The target was a peptide-methionine (S)-S-oxide reductase from a Chthoniobacterales bacterium. Its site was a mostly helical surface, with a hydrophobic patch bordered by polar and charged side chains. All structures and binding effects described here were computed, and none was measured.

Target sequence: MKIPFLLMTALLGQATGLAAQEASAPRKVATKRVAFAQSCFWTGEMKLGQIEGVMRTEAGFFKGREVTLVEYAPEQVSLEDLARRASQAGVADRIHLDAETQPPPAGVSNGAPLDKSYRPAPSDDQKKQIEGTPFSRLRLTPEQATKVNAFAREDPVKALQWLTPAQREQIKVGR

Starting nanobody (VHH): QVQLVESGGGLVQPGRSLRLSCAASGYSVDDWAIAWYRQAPGKQRELVASIITPDFIYYADSVKGRFTISRDNGKNTVYLQMNSLKPEDTAVYYCNVLAGKYWGQGTQVTVSS

Structure prediction before any mutation:
Amino acid sequence: MKIPFLLMTALLGQATGLAAQEASAPRKVATKRVAFAQSCFWTGEMKLGQIEGVMRTEAGFFKGREVTLVEYAPEQVSLEDLARRASQAGVADRIHLDAETQPPPAGVSNGAPLDKSYRPAPSDDQKKQIEGTPFSRLRLTPEQATKVNAFAREDPVKALQWLTPAQREQIKVGR
Amino acid sequence: QVQLVESGGGLVQPGRSLRLSCAASGYSVDDWAIAWYRQAPGKQRELVASIITPDFIYYADSVKGRFTISRDNGKNTVYLQMNSLKPEDTAVYYCNVLAGKYWGQGTQVTVSS
């Protein structure tokens, strides 16, 4: 009898921390960066963080606009799909590609390439959806913070799925 | 181990009410985030309501104001009170604890004239 349910935590982040470092490869999924301009980067972080393959978000400022900087895994989501979903969610008025050579995706207005004039927003403008939720009491990794922020208000059970068992224990209200 | 058993489903007319129960054994419902999901034929399973903490309760927009999730720690049971039922509420309803780790087998709710 088994509920072959998405044990989505069944992948990494386990005891690999001690021995896995000797394994040759790379603790890293290959990622790329892109920024999207939108009216509100709090919404940008939330909506973009909901996209599978988005690993990190950061609220920031670039070329006079609020932007959401996105670190994504191209093997999980293509730039074209990411841009399409961002536009559908209303958070892609403009796309700013990393300086790397990539064809700009169709359907989104292309802006200046990202450069060092980008500034992160202050910490109190990062991960805004977590404020006032039980998740605010946790110390989260960057990927956890991205996903918990993305789901805390719209699908909090999914936000819980990004936590370790110990973190889930921390948010249980004391009885 | 942990078992969850849903009950209380049935066939009802639109506008009526049902109360679903989910009896837990093996662990206390007070110790867990609890949720109700539903799945209509041919559709994806969707979150209906959850208690993450006593002060942080979620309802899907489609059920706000009509459904209430609750628990009774003395009976180790989770409830879903469903008022003003609509044909769109027809689905198999599942309770769930520990963020998707334990599921009940489901109880059918059918709302039709």

Residues are numbered sequentially along each chain, not by an antibody scheme. At the start, the binder's CDR2 residues Ile52, Thr53, Phe56 and Tyr58 covered the area around target Pro134, Glu154, Pro156 and Leu160, while framework Leu47 lay against target Asp155 and Val157. In CDR1, Asp30 and Asp31 reached target Arg175 and Lys172, and in CDR3, Ala99 met target Leu160 and Gln161.

## Mutant 1: A99V

A99V, in CDR3, was predicted to be tolerated, with no advantage, and was not kept. Valine still touched target Leu160 and added packing against Gln161 and Arg168, but the pose shifted and the backbone hydrogen bond to Gln161 disappeared. The two effects may have cancelled.

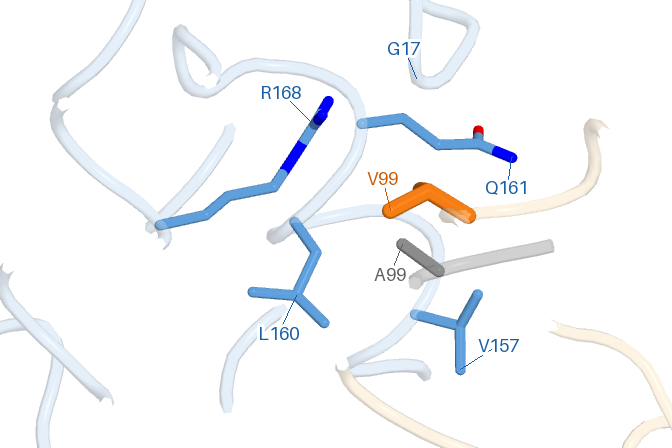
A99V near target Leu160, Gln161 and Arg168, with the old side chain gray, the new one orange and target residues blue. Here and below, any dashes link polar atoms that lie close in one sampled model; the text goes by what most predictions agree on, which may be fewer bonds.

## Mutant 2: D31E

The CDR1 substitution D31E left predicted binding about the same, so the starting design stayed. Although the pose moved, the backbone hydrogen bond to target Lys172 persisted, as suits a contact that depends little on side-chain length.

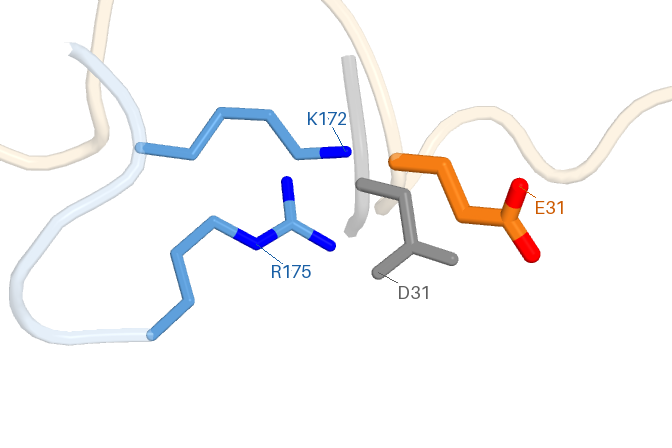
D31E beside target Lys172 and Arg175.

## Mutant 3: L98D

L98D, in CDR3, gave a predicted gain and was carried forward. Leucine had only grazed target Arg168, and aspartate made no lasting contact. The pose shifted, however, bringing binder Trp32 against target Leu160 and Lys172, and binder Tyr37 against target Val157. The benefit may have come from this repositioning, or from placing a negative charge near a basic part of the target.

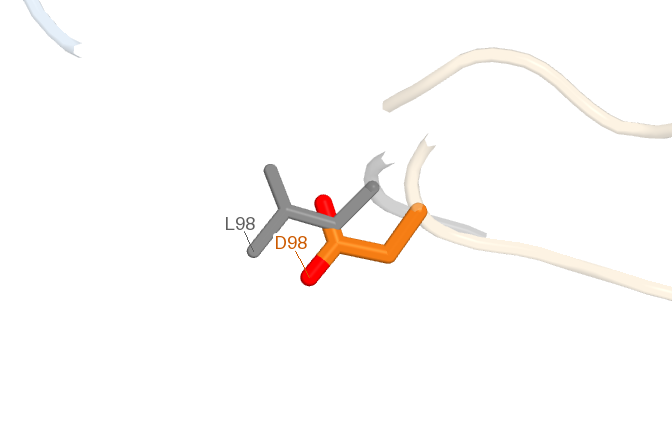
L98D, with no target residue close enough to be drawn.

## Mutant 4: D30A/F56Y/A99Y

With D30A/F56Y/A99Y, one substitution in each CDR, the binder was less likely to bind, by the model, than the best design so far. Ala30 gave up the salt bridge to target Arg175, and binder Trp32 and Tyr37 lost their packing on target Leu160 and Val157. Tyr56 added contact with target Pro156 and a hydrogen bond to the Ala152 backbone, while Tyr99 reached target Arg168. These additions apparently did not cover the losses, though no single substitution could be blamed. All three were dropped.

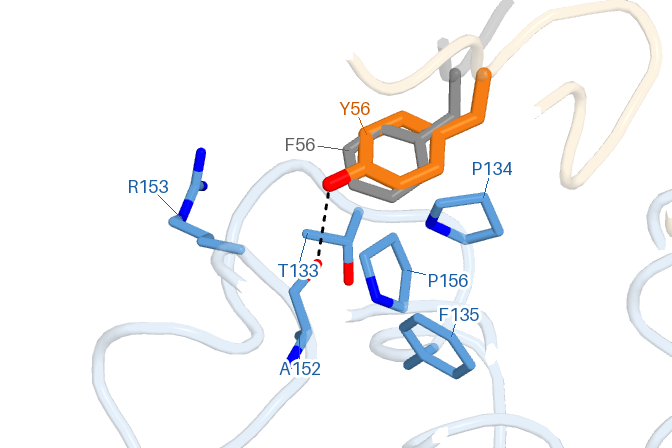
F56Y among target Thr133, Pro134, Ala152 and Pro156.

## Mutant 5: A33V

A33V, in CDR1, was predicted to be advantageous and joined L98D. Alanine had scarcely reached target Leu160, whereas valine packed against it. Its two extra methyl groups probably filled a gap beside that hydrophobic side chain.

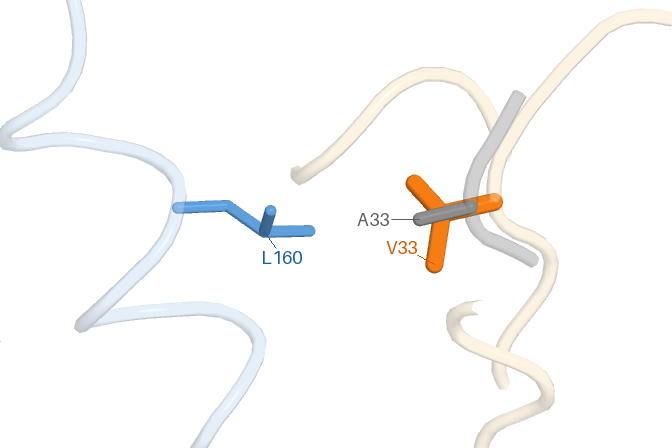
A33V next to target Leu160.

## Mutant 6: Y58K

Y58K, in CDR2, made little predicted difference and was not adopted. Lysine preserved the packing on target Glu154 and Pro156, added Arg153, and hydrogen-bonded to the backbone of Arg153 instead of Glu154. Binder Tyr37 gained a hydrogen bond to target Asp155, while binder Leu47 lost touch with target Val157. A long side chain with a donor at its tip seemed able to stand in for tyrosine.

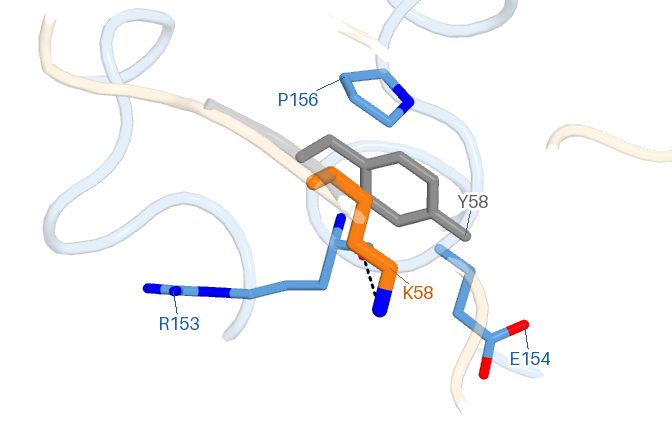
Y58K beside target Arg153, Glu154 and Pro156.

## Mutant 7: V33K

V33K brought a predicted loss, and valine was retained. Lysine still lay against target Leu160, but its CDR1 neighbor Trp32 lost contact with target Leu160, Arg168 and Ile171. A long, positive side chain probably fitted poorly on a hydrophobic spot with basic residues nearby.

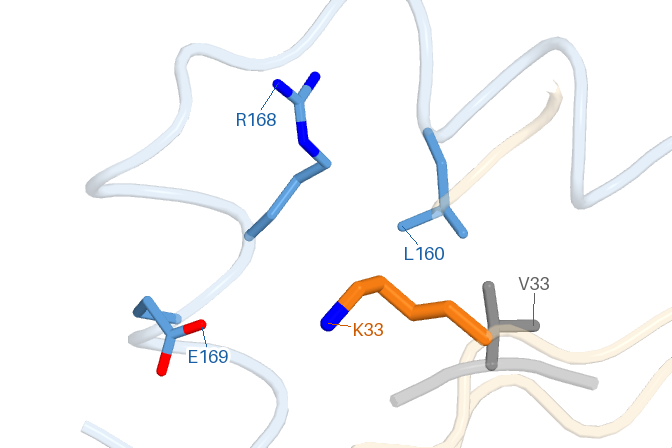
V33K near target Leu160, Arg168 and Glu169.

## Mutant 8: W32Y/V33L/G100E

The combination W32Y/V33L/G100E, spanning CDR1 and CDR3, was predicted to be damaging and was set aside. Trp32 had covered target Leu160, Arg168, Ile171 and Lys172, but the smaller tyrosine only brushed Lys172. Leu33 touched target Leu160 and Lys172, and binder Asp98 formed a salt bridge with that lysine. Glu100 packed on target Val157 and Gln161 and hydrogen-bonded to the latter, while binder Ala99 lost its own bond to Gln161. The lost aromatic packing was a plausible cause, but it was not tested separately.

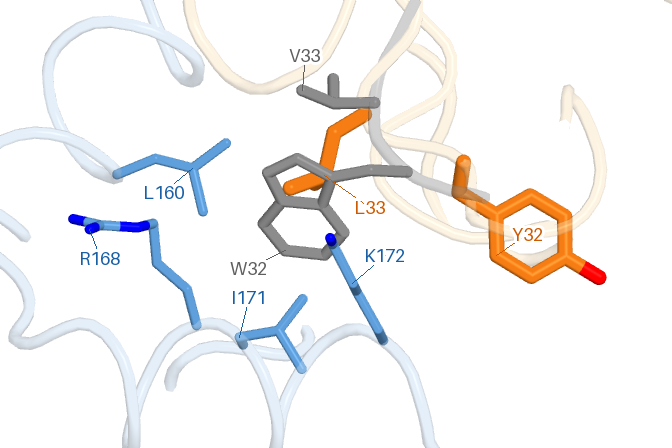
W32Y/V33L near target Leu160, Arg168, Ile171 and Lys172.

## Mutant 9: G100L

G100L, in CDR3, made the design more likely to bind, by the model, and was kept alongside L98D and A33V. Glycine, lacking a side chain, had hardly met target Val157 and Gln161. Leucine rested against both, probably burying more of the hydrophobic patch.

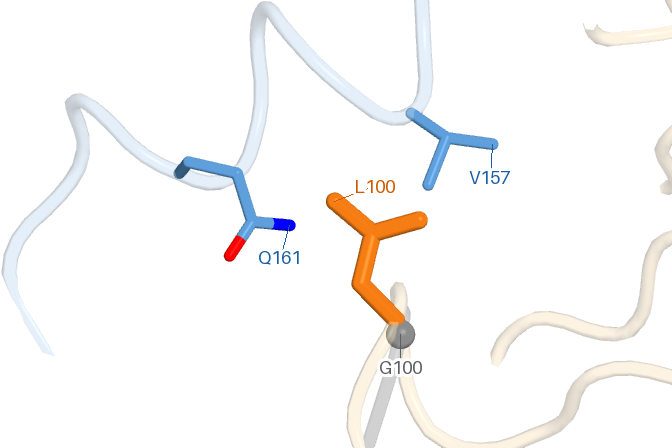
G100L beside target Val157 and Gln161.

## Mutant 10: Y58H

For Y58H, in CDR2, the result was a predicted loss, and the best design so far stood. Like tyrosine, histidine packed on target Glu154 and Pro156 and hydrogen-bonded to the Glu154 backbone. The contacts did not explain the difference.

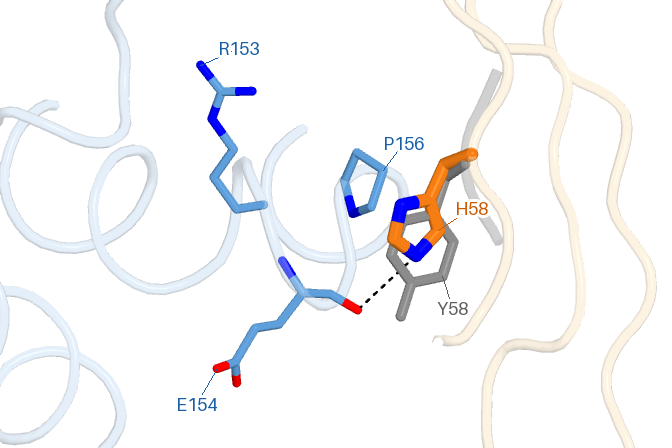
Y58H near target Arg153, Glu154 and Pro156.

## Mutant 11: W32K/F56W/Y58H

W32K/F56W/Y58H, across CDR1 and CDR2, produced a predicted gain, and all three substitutions were carried forward. Trp56 retained target Pro134 and Pro156, left Thr133, and reached Phe135 and Ile171. Lys32 held none of the former tryptophan's contacts, and His58 touched only target Pro156. Elsewhere, binder Val33 gained target Val157 and binder Tyr37 hydrogen-bonded to target Asp155, while binder Ile52 and Thr53 parted from target Leu160 and Pro134.

The larger ring at position 56 could have suited this nonpolar surface, and Y58H alone had been unfavorable. Still, neither F56W nor W32K was tried alone, so the gain belonged to the combination.

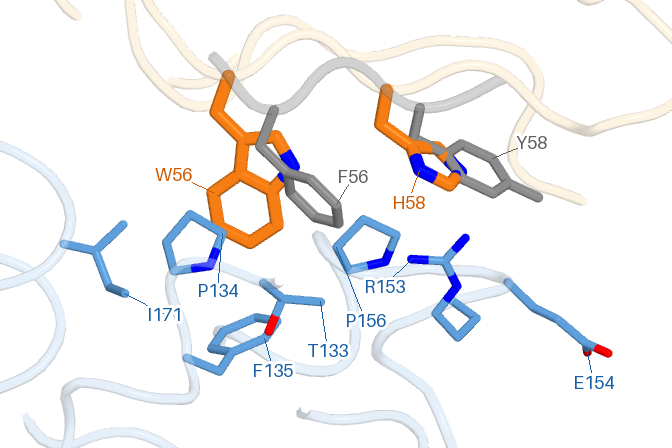
F56W/Y58H among target Pro134, Phe135, Glu154, Pro156 and Ile171.

## Mutant 12: S50E

S50E, in CDR2, was predicted to be severely damaging and was rejected. Serine had made only glancing contact with target Val157, and the mutant could not be placed reliably on the target. With no new contacts to inspect, one could only infer that a larger, charged side chain did not fit beside the hydrophobic patch.

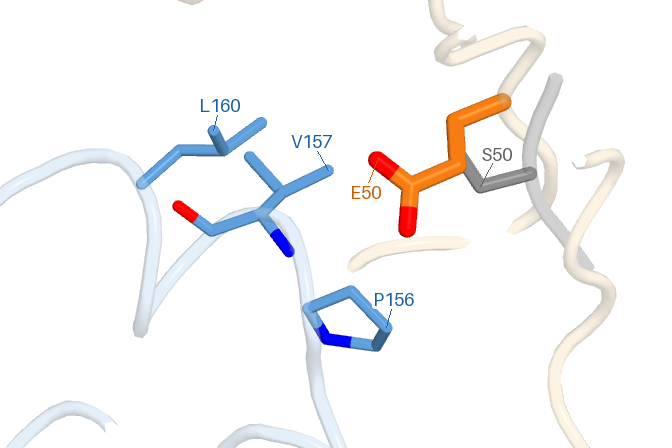
S50E with target Pro156, Val157 and Leu160.

## Mutant 13: H58W/A99T/L100D

H58W/A99T/L100D, in CDR2 and CDR3, left the binder less likely to bind, by the model, and was not kept. In a shifted pose, Trp58 spread over target Arg153, Glu154 and Pro156 and bonded to the Arg153 backbone. Thr99 touched target Leu160 but lost the backbone hydrogen bond to Gln161. Asp100 bonded to target Gln161 but gave up leucine's packing there and on Val157.

Binder Asp31, Ile52 and Thr53 recovered earlier contacts, whereas Val33 and Tyr37 lost target Val157 and Asp155. Uncovering Val157 may have mattered, though the three substitutions could not be separated.

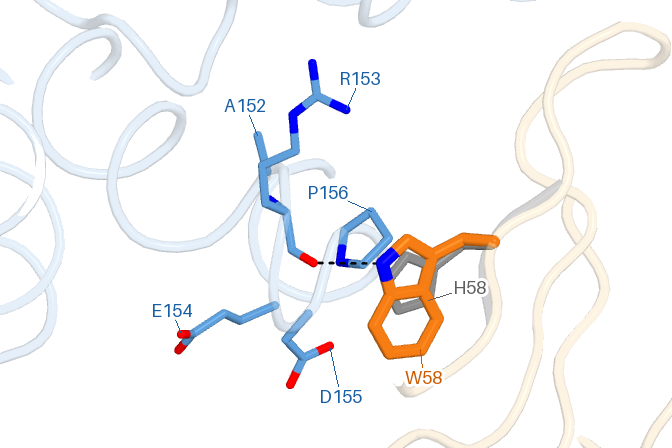
H58W near target Arg153, Glu154 and Pro156, with the old binder laid onto the new pose.

## Mutant 14: S50Y

S50Y caused a large predicted loss, so serine stayed. Its light contact with target Val157 again gave way to a complex with no trustworthy pose. Since neutral tyrosine and charged glutamate fared alike, limited room at this CDR2 position was a likelier explanation than charge alone.

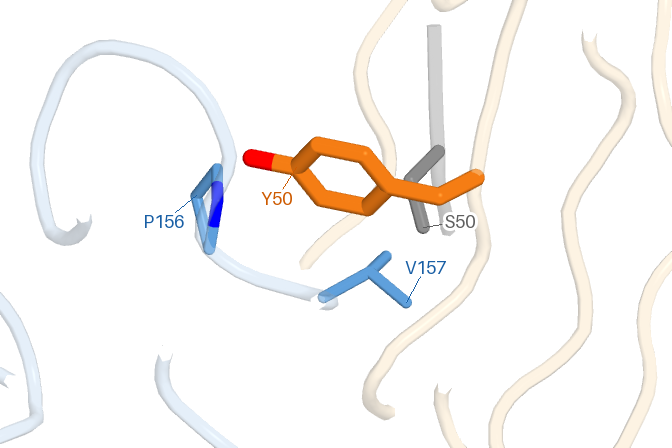
S50Y with target Pro156 and Val157.

## Mutant 15: T53Y

The CDR2 substitution T53Y was predicted to be damaging and was discarded. Threonine had packed on target Ile171, whereas tyrosine lay against Lys172. Binder Ile52 and Leu100 gained contacts with target Leu160 and Lys158, but trading a hydrophobic partner for a flexible, charged one may have cost more.

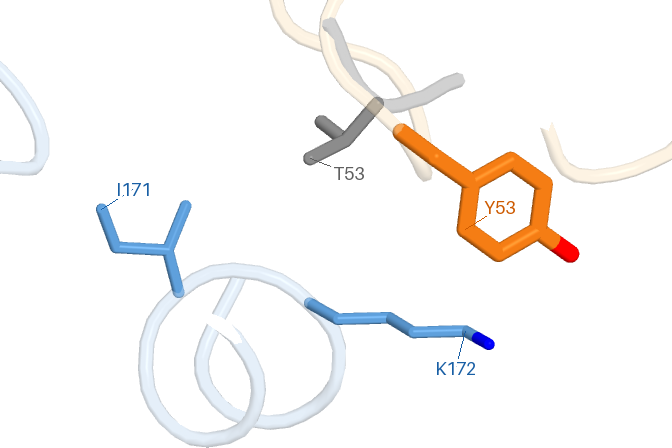
T53Y beside target Ile171 and Lys172.

## Mutant 16: D55K

D55K, in CDR2, was predicted to be tolerated but offered no improvement and was not adopted. The salt bridge to target Arg175 became simple packing, and binder Leu100 gained contact with target Lys158. Tolerance of a charge reversal suggested that this salt bridge contributed little.

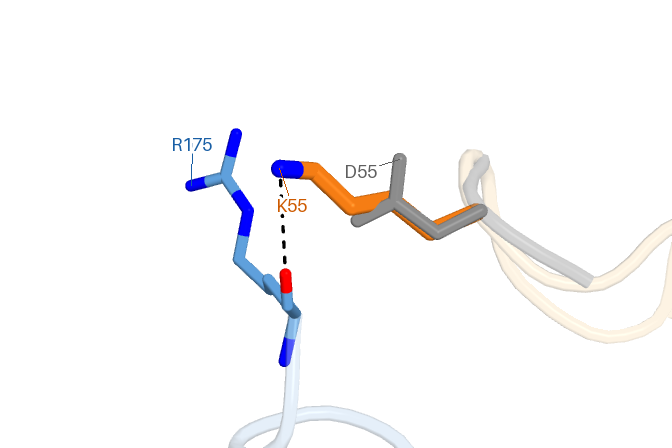
D55K next to target Arg175.

## The final design and what the predictions favored

Mutant 11 was the best overall, carrying W32K/A33V/F56W/Y58H/L98D/G100L. By the model, it was far more likely to bind than the starting design, and its interface was predicted with confidence.

Final sequence: QVQLVESGGGLVQPGRSLRLSCAASGYSVDDKVIAWYRQAPGKQRELVASIITPDWIHYADSVKGRFTISRDNGKNTVYLQMNSLKPEDTAVYYCNVDALKYWGQGTQVTVSS

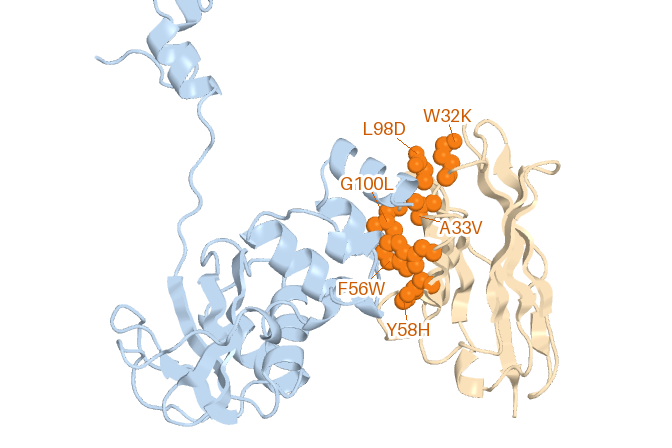
The whole final complex, with the target pale blue, the binder pale orange and side chains that differ from the start as orange spheres.

The predictions favored nonpolar cover for the target's hydrophobic patch: a compact valine at binder position 33 against Val157 and Leu160, and leucine at 100 against Val157 and Gln161. Within a combination, they also favored tryptophan at 56 against target Pro134, Phe135, Pro156 and Ile171. Binder Leu47, Ile52, Thr53 and His58 completed the packing, while Tyr37 and the Ala99 backbone hydrogen-bonded to target Asp155 and Gln161.

At the basic edge of the site, binder Asp31 and Asp55 paired with target Lys172 and Arg175, though glutamate at 31 and lysine at 55 were each tolerated. Aspartate was preferred to leucine at 98 even without a steady contact.

Above all, the predictions favored keeping binder position 50 small. They also argued against lysine at 33, tyrosine at 53 and histidine at 58 as a lone substitution, and against combinations that added hydrogen bonds while giving up packing on target Val157 or Leu160.